Antibody substitutions at an arginine-rich site on a carboxymuconolactone decarboxylase family protein

Arginine is the signature residue of this site, recurring along the helices of the target, a carboxymuconolactone decarboxylase family protein from Actinomycetota. The binder is an antibody Fv. All structures and binding changes described here come from computational prediction, not measurement.

Target sequence: MEEQESKSAQDELAEARTATGRRRYREVMVSDAPPPLTPYLGQGVVDSVFGELWDRPGLTRRDRRWITLACVGAAAVDVPIEQHVYAALASGDISREEMQEFVLHFAYYAGWPRASALERAYLQAVQRIDVEGSE

Starting heavy and light chains: VH: EVQLQQSGAELARPGASVKLSCKASGYTFTDYQMQWVKQRPGQGLEWIGAINPDTGVARYIQNFKGKATLTADKSSSTAYMQLSSLASEDSAVYYCARLTDHDGYSYLDYWGQGTSVTVSS VL: DIVMTQSPASLSMAIGEKVTIRCITSTDYDDDVNWYQQKPGEPPKLLISETTKLQPGVPSRFSSSGYGTDFVFTIENMLSEDVADYYCLQDHINKLTFGGGTKLEIK

Predicted structure:
Amino acid sequence: MEEQESKSAQDELAEARTATGRRRYREVMVSDAPPPLTPYLGQGVVDSVFGELWDRPGLTRRDRRWITLACVGAAAVDVPIEQHVYAALASGDISREEMQEFVLHFAYYAGWPRASALERAYLQAVQRIDVEGSE
Amino acid sequence: EVQLQQSGAELARPGASVKLSCKASGYTFTDYQMQWVKQRPGQGLEWIGAINPDTGVARYIQNFKGKATLTADKSSSTAYMQLSSLASEDSAVYYCARLTDHDGYSYLDYWGQGTSVTVSS
Amino acid sequence: DIVMTQSPASLSMAIGEKVTIRCITSTDYDDDVNWYQQKPGEPPKLLISETTKLQPGVPSRFSSSGYGTDFVFTIENMLSEDVADYYCLQDHINKLTFGGGTKLEIK
Repeated sequence: MEEQESKSAQDELAEARTATGRRRYREVMVSDAPPPLTPYLGQGVVDSVFGELWDRPGLTRRDRRWITLACVGAAAVDVPIEQHVYAALASGDISREEMQEFVLHFAYYAGWPRASALERAYLQAVQRIDVEGSE
Repeated sequence: EVQLQQSGAELARPGASVKLSCKASGYTFTDYQMQWVKQRPGQGLEWIGAINPDTGVARYIQNFKGKATLTADKSSSTAYMQLSSLASEDSAVYYCARLTDHDGYSYLDYWGQGTSVTVSS
Repeated sequence: DIVMTQSPASLSMAIGEKVTIRCITSTDYDDDVNWYQQKPGEPPKLLISETTKLQPGVPSRFSSSGYGTDFVFTIENMLSEDVADYYCLQDHINKLTFGGGTKLEIK
């Protein structure tokens, strides 16, 4: 109560921006946003990537998923691959059949070792989703 | 003008199946997920699941896995729900509703008129 | 999963009185809620989205607020046309959860 009365307009704007980023993160990543313990997580991931980039017009959420999947696959970093493959399937934006085709296509253009990380992430995501659906 | 037109009332015997339809008009059918909601007589609203009509991917709450099957036909802008192995507890009004998104907020903005399903011997 | 506890289950009010309906969520994560009105024989109608945003055509006597786990829906100066069932709704990680509903009647 008294804390609300002492907040500045700047503090309220910053809180609203972070709240928007947290909501968009949940929508896109199909999971709760990480706590903003660092400028990378708070200002970068929550506020900028999810609070701004994923909210922009011009590309659909599905379009942005394809671009992101290709980028994280090419970077070959396990955690972003796992997170984005799961999110694409769990949201319903990309079907299992489409993801299988993407992994194969990716293998031809970016190489089979990197594609195997995407394939593993796909198999793990399917198992996770199947377990979530039986609970 | 957004409209969701649902199929007519169904009367079925226990153990049968029924397939309900929800025809969308006034918007791009594949841009929005379609949700399904159950309401038993005198009871509240219960979410069944959703389908992405662009990909055909469906999601269900656990109570409806194996009971409900959601599909969509892009060419006719129609979503379907099949209810199988009907029992008396499946007697209800079933709604389709469109999920919209605004600034990361998601909510049901348009509803069909509902389809009554009655299961009796 | 998330439980939405809506209270009261039923409410009788005189015309002109203030109506208050509450929804309490089982999680303290900062989510929003949406409010729906359902008249007999009709589908639910969205009144308020994003916790506080009145939909076009909804009278200003309807309002909602809340934060954390506590959300409040208010009708100032109840009218006979407000007799209906009311529901809160929350979307959390692609699962929709309705409150149990409140039946509003004229005293």

Numbering runs sequentially along each chain. Binder residues are labelled heavy or light; unlabelled residues belong to the target. Initially, heavy Asp101 and light Asp31 form salt bridges with Arg24 and Arg26, heavy Tyr105 lies against Arg23, and CDR-H2 meets the loop around Gly92. Each round is compared with the parent sequence, the best design so far.

The first round evaluates heavy p.Asn52His with heavy p.Arg59Ile, and this binder is predicted to bind more weakly than the parent sequence. In CDR-H2, heavy Asn52 hydrogen-bonds to the Gly92 backbone, while heavy Arg59 only grazes Ala90. A histidine ring may not reproduce that bond, but the variant has no reliable pose to confirm this.

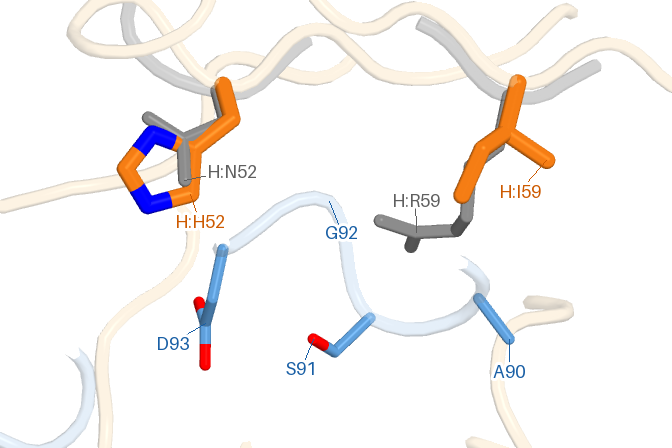
Heavy p.Asn52His and p.Arg59Ile near Ala90 to Asp93, with old side chains gray, new ones orange and target residues blue. These views use one predicted model apiece and draw its polar contacts as dashes; the description keeps to bonds found in a majority of the models.

The predicted binding call for light p.Asp31Glu with light p.Asn94Tyr is a gain. In CDR-L1, the longer light Glu31 keeps the Arg26 salt bridge and adds packing. In CDR-L3, light Asn94 scarcely reaches the target, whereas tyrosine packs against Glu27, Val30 and Ser91 and hydrogen-bonds to Arg61 and the Glu27 backbone. Greater reach plausibly helps at both positions, and both substitutions are carried forward.

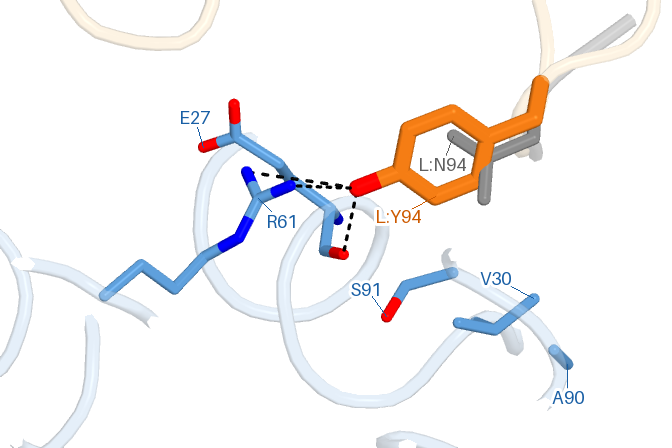
Light p.Asn94Tyr among Glu27, Val30, Arg61 and Ser91.

For heavy p.Tyr105Leu with light p.Glu31Met, the computed outcome is a large loss of engagement. Leucine lacks the hydroxyl suited to the hydrogen bond between heavy Tyr105, in CDR-H3, and Arg23, and methionine cannot form a salt bridge with Arg26. No credible pose emerges, and either loss could be responsible.

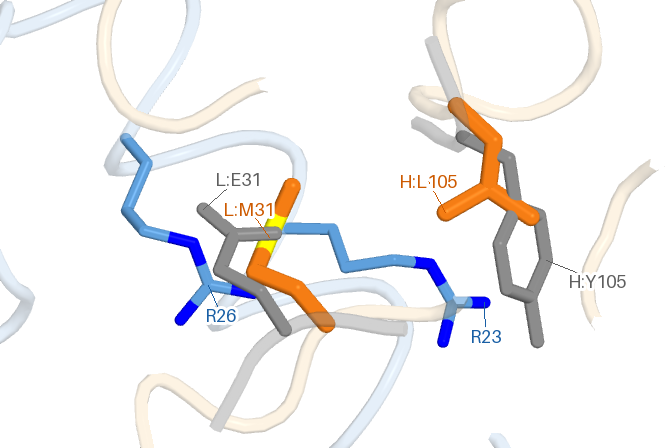
Heavy p.Tyr105Leu and light p.Glu31Met beside Arg23 and Arg26.

On the modelled evidence, heavy p.Thr55Glu with heavy p.Asp103Asn is a severe loss for binding. Heavy Thr55 hydrogen-bonds to the Gly92 backbone, and glutamate there would bring negative charge near Asp93. Neutralising heavy Asp103, which makes a backbone hydrogen bond with Arg23, should ease repulsion from Asp55, yet the pair cannot be placed with confidence.

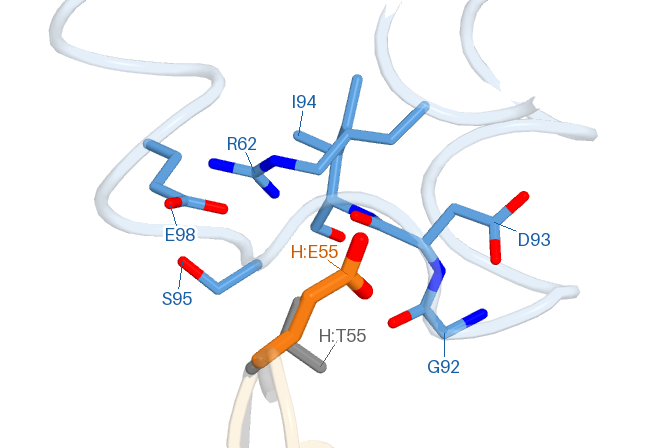
Heavy p.Thr55Glu, laid onto the parent pose, near Gly92, Asp93 and Glu98.

Against the target, the form carrying heavy p.Gly104Glu and light p.Glu31Arg is predicted to perform far worse than the parent sequence. Heavy Gly104 just brushes Arg23 and Arg24, and glutamate may be too large there. Arginine at light 31 would replace attraction to Arg26 with repulsion. Without a dependable pose, both explanations remain inferences.

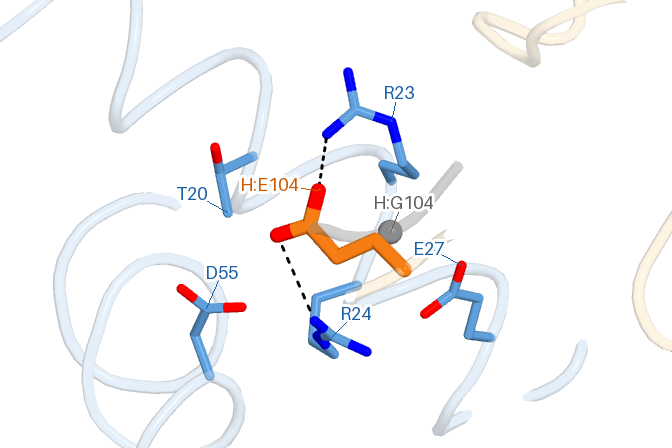
Heavy p.Gly104Glu near Arg23, Arg24 and Glu27.

With heavy p.Asp101Glu and light p.Asp30Glu, binding is expected to stay roughly level. Heavy 101 keeps a salt bridge with Arg61 and stays close to the like-charged Glu27, but cedes Arg24 to heavy Asp103. Light 30 bridges Arg22 and Arg26 at either length. Charge pairing is largely preserved, and the parent sequence stands.

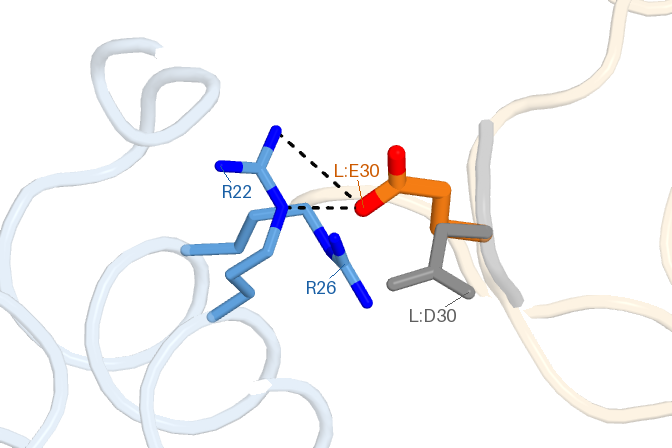
Light p.Asp30Glu with Arg22 and Arg26.

The next round evaluates heavy p.Thr55Met with heavy p.Gly104Pro, giving a binder predicted to bind far more weakly. Methionine has no hydroxyl to offer the Gly92 backbone, and proline restricts CDR-H3 where glycine lets it flex beside Arg23 and Arg24. The pose is too uncertain to separate these effects.

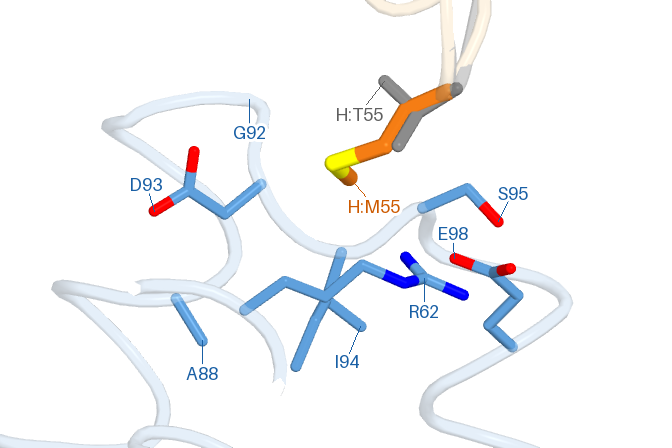
Heavy p.Thr55Met, laid onto the parent pose, near Arg62, Gly92 and Asp93.

The computed call for heavy p.Arg59Tyr with light p.Ile93Val is a large loss. Light Ile93 rests against Arg26, Val30 and Ser31, and the shorter valine may cover them less well. Heavy Arg59 makes only glancing contact with Ala90 and Ser91. No trustworthy pose results, and the former contacts hardly explain so large a drop.

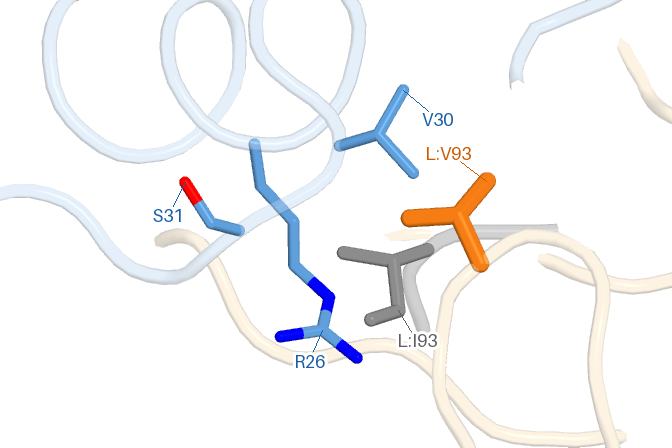
Light p.Ile93Val beside Arg26, Val30 and Ser31.

The predicted outcome of heavy p.Arg59Leu with heavy p.Gly104Trp is a steep fall in engagement, with no settled pose. Tryptophan may crowd Arg23 and Arg24, which glycine merely skims. Heavy Arg59 could also matter more than its faint contacts suggest, since each variant replacing it loses ground, although always alongside another substitution.

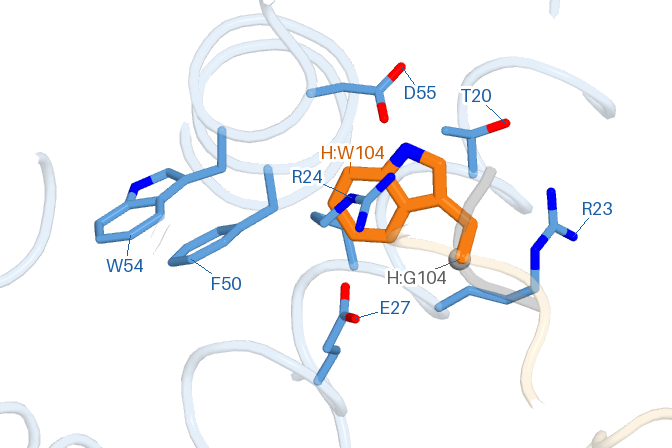
Heavy p.Gly104Trp, laid onto the parent pose, near Arg23, Arg24, Trp54 and Asp55.

As modelled, heavy p.Gly104Ser with light p.Tyr29Asn is a gain for binding. Heavy Ser104 packs against Arg23 and hydrogen-bonds to it, while heavy Asp103 loses its backbone bond there. Light 29 remains at the fringe of Arg26 and Asp32. A small hydroxyl side chain may fit where glutamate, proline and tryptophan do not, though its contribution is not isolated. Both substitutions are kept.

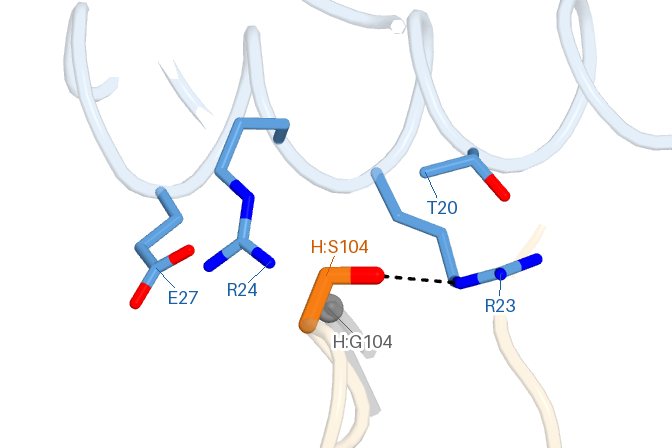
Heavy p.Gly104Ser beside Thr20, Arg23, Arg24 and Glu27.

The form with heavy p.Asp54Tyr and heavy p.Asp101Glu is predicted to outperform the parent sequence. Heavy Asp54 hardly meets Arg62, whereas tyrosine packs against it, as aromatic rings often do with arginine. Heavy 101, lacking a salt bridge in this parent, reaches Arg61 as glutamate. That substitution earlier belonged to a neutral pair, which hints at a role for the tyrosine. Both are carried forward.

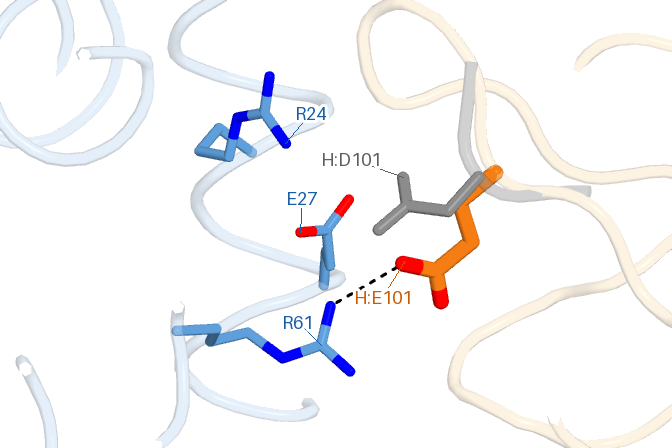
Heavy p.Asp101Glu among Arg24, Glu27 and Arg61.

Once heavy p.Thr55Ser and heavy p.Tyr105Val are introduced, binding is expected to decrease sharply. Heavy Ser55 keeps the Gly92 bond but loses packing on Asp93. Heavy Val105 still touches Arg23 but cannot hydrogen-bond to it, and heavy Ser104 switches its bond from Arg23 to Arg24. As with leucine at heavy 105, a weaker hold on Arg23 is a plausible cost.

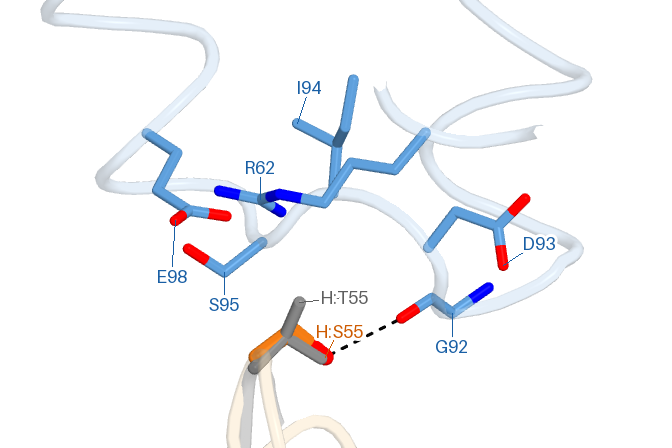
Heavy p.Thr55Ser near Gly92, Asp93 and Ser95.

Evaluated alone, light p.Asp91Tyr is predicted to bind more strongly than the parent sequence, and it is retained. Neither side chain at this CDR-L3 position contacts the target consistently, so the benefit is presumably indirect. Heavy Glu101 exchanges Arg61 for Arg24, light Asp30 gains packing on Arg22, and framework heavy Lys65 bonds to the Gly133 backbone, while backbone bonds to Ser91 and Ser134 disappear.

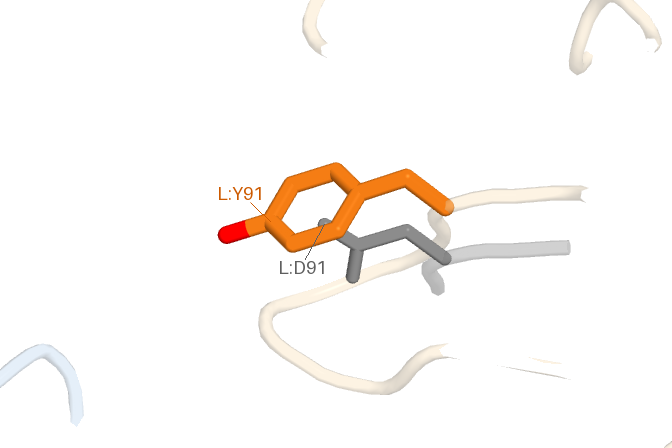
Light p.Asp91Tyr, with no target residue near enough to draw.

The predicted call for heavy p.Glu101Asp with heavy p.Asp103Leu is essentially no change. Heavy Asp103 only brushes Arg23, whereas leucine nestles among Arg24, Glu27, Val28, Trp54, Asp55 and Arg61. Shortening heavy 101, however, forfeits the Arg24 salt bridge. New packing and lost charge pairing may cancel, and neither substitution is adopted.

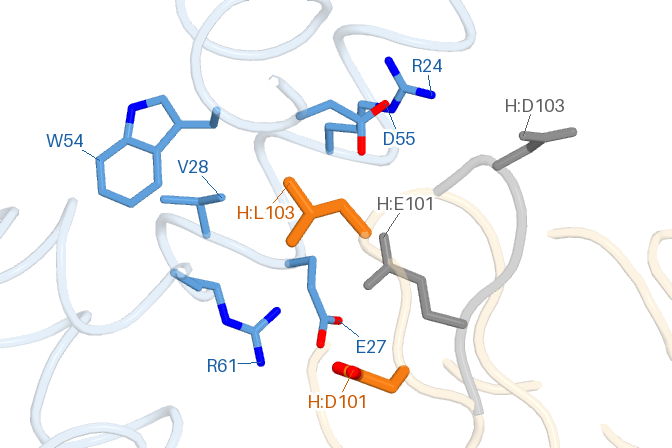
Heavy p.Asp103Leu and p.Glu101Asp near Arg24, Glu27 and Trp54, with the old binder laid onto the new pose.

For heavy p.Tyr54Arg with light p.Ile93Glu, the modelled outcome is a large loss of engagement. Heavy Arg54 still packs on Arg62, but now sets positive charge against positive. Light Glu93 gives up packing on Arg26 and Val30 and, despite bonding to the Asp32 backbone, lies near that residue's negative charge. Repulsion probably contributes at both positions.

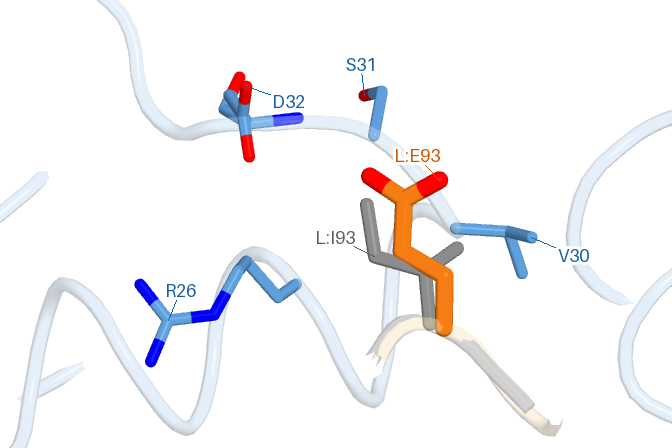
Light p.Ile93Glu near Arg26, Val30, Ser31 and Asp32.

Judged by prediction, heavy p.Ser104Gly with light p.Ile93Ala is a loss for binding. Glycine removes the hydrogen bond from heavy 104 to Arg23 and its packing on Arg24. Light Ala93 retains Arg26 but falls short of Val30 and Ser31. Together with the valine and glutamate variants, this suggests that light 93 needs hydrophobic bulk.

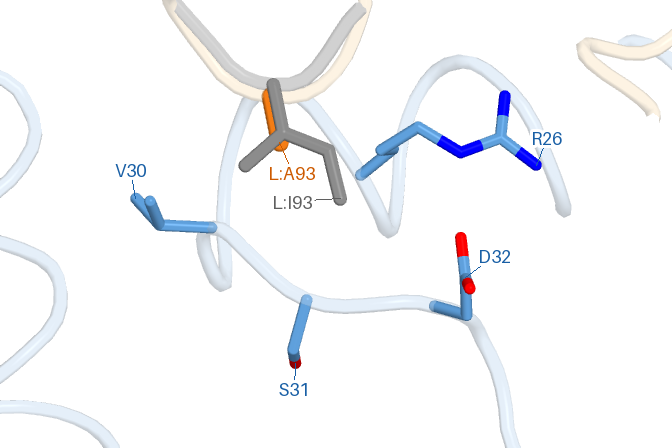
Light p.Ile93Ala beside Arg26, Val30 and Ser31.

The form bearing heavy p.Thr55Ser and light p.Asp30Glu is predicted to perform worse than the parent sequence. Heavy Ser55 preserves the Gly92 bond. Light Glu30 keeps its salt bridges to Arg22 and Arg26, but its packing and backbone bond shift from Arg26 towards Ala19 and Arg23. These contacts do not clearly explain the decline, though glutamate's earlier place in a neutral pair casts some suspicion on the serine.

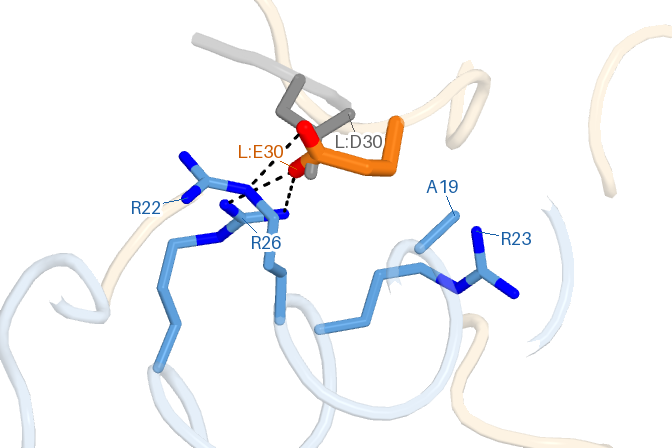
Light p.Asp30Glu with Ala19, Arg22, Arg23 and Arg26.

The best design overall carries heavy p.Asp54Tyr, p.Asp101Glu and p.Gly104Ser with light p.Tyr29Asn, p.Asp31Glu, p.Asp91Tyr and p.Asn94Tyr. It is predicted to bind far better than the starting design, through a confidently modelled interface.

Final heavy and light chains: VH: EVQLQQSGAELARPGASVKLSCKASGYTFTDYQMQWVKQRPGQGLEWIGAINPYTGVARYIQNFKGKATLTADKSSSTAYMQLSSLASEDSAVYYCARLTEHDSYSYLDYWGQGTSVTVSS VL: DIVMTQSPASLSMAIGEKVTIRCITSTDNDEDVNWYQQKPGEPPKLLISETTKLQPGVPSRFSSSGYGTDFVFTIENMLSEDVADYYCLQYHIYKLTFGGGTKLEIK

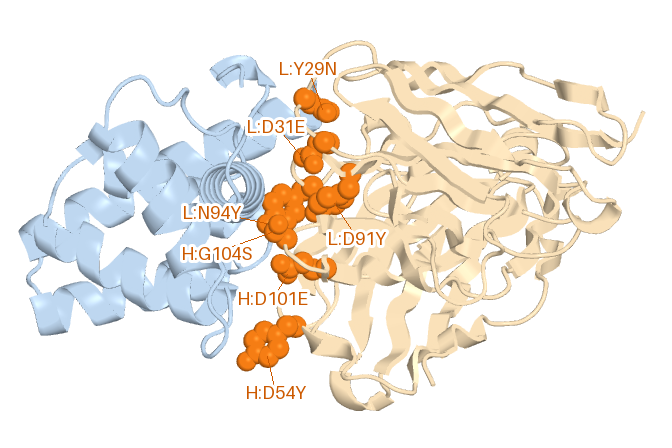
The final complex, with the target pale blue, the binder pale orange and side chains that differ from the start as orange spheres.

The predictions favor a binder that meets the target's arginines with acids, hydroxyls and aromatic rings. Light Asp30 and Glu31 pair with Arg26, the former also with Arg22, and heavy Glu101 pairs with Arg24. Arg23 is best served by a small hydroxyl side chain at heavy 104 and tyrosine at heavy 105, and Arg62 by tyrosine at heavy 54. The Val30 patch suits isoleucine at light 93 and tyrosine at light 94, with light Tyr91 apparently helping indirectly. Heavy Asn52 and Thr55 hold the Gly92 backbone and are best preserved, as is heavy Arg59.

The predictions disfavor positive charge facing Arg26 or Arg62, acids near Asp32 or Asp93, large or rigid residues at heavy 104, aliphatic residues at heavy 105, and smaller side chains at light 93. Because nearly all substitutions are tested in pairs, these preferences for individual positions remain inferences.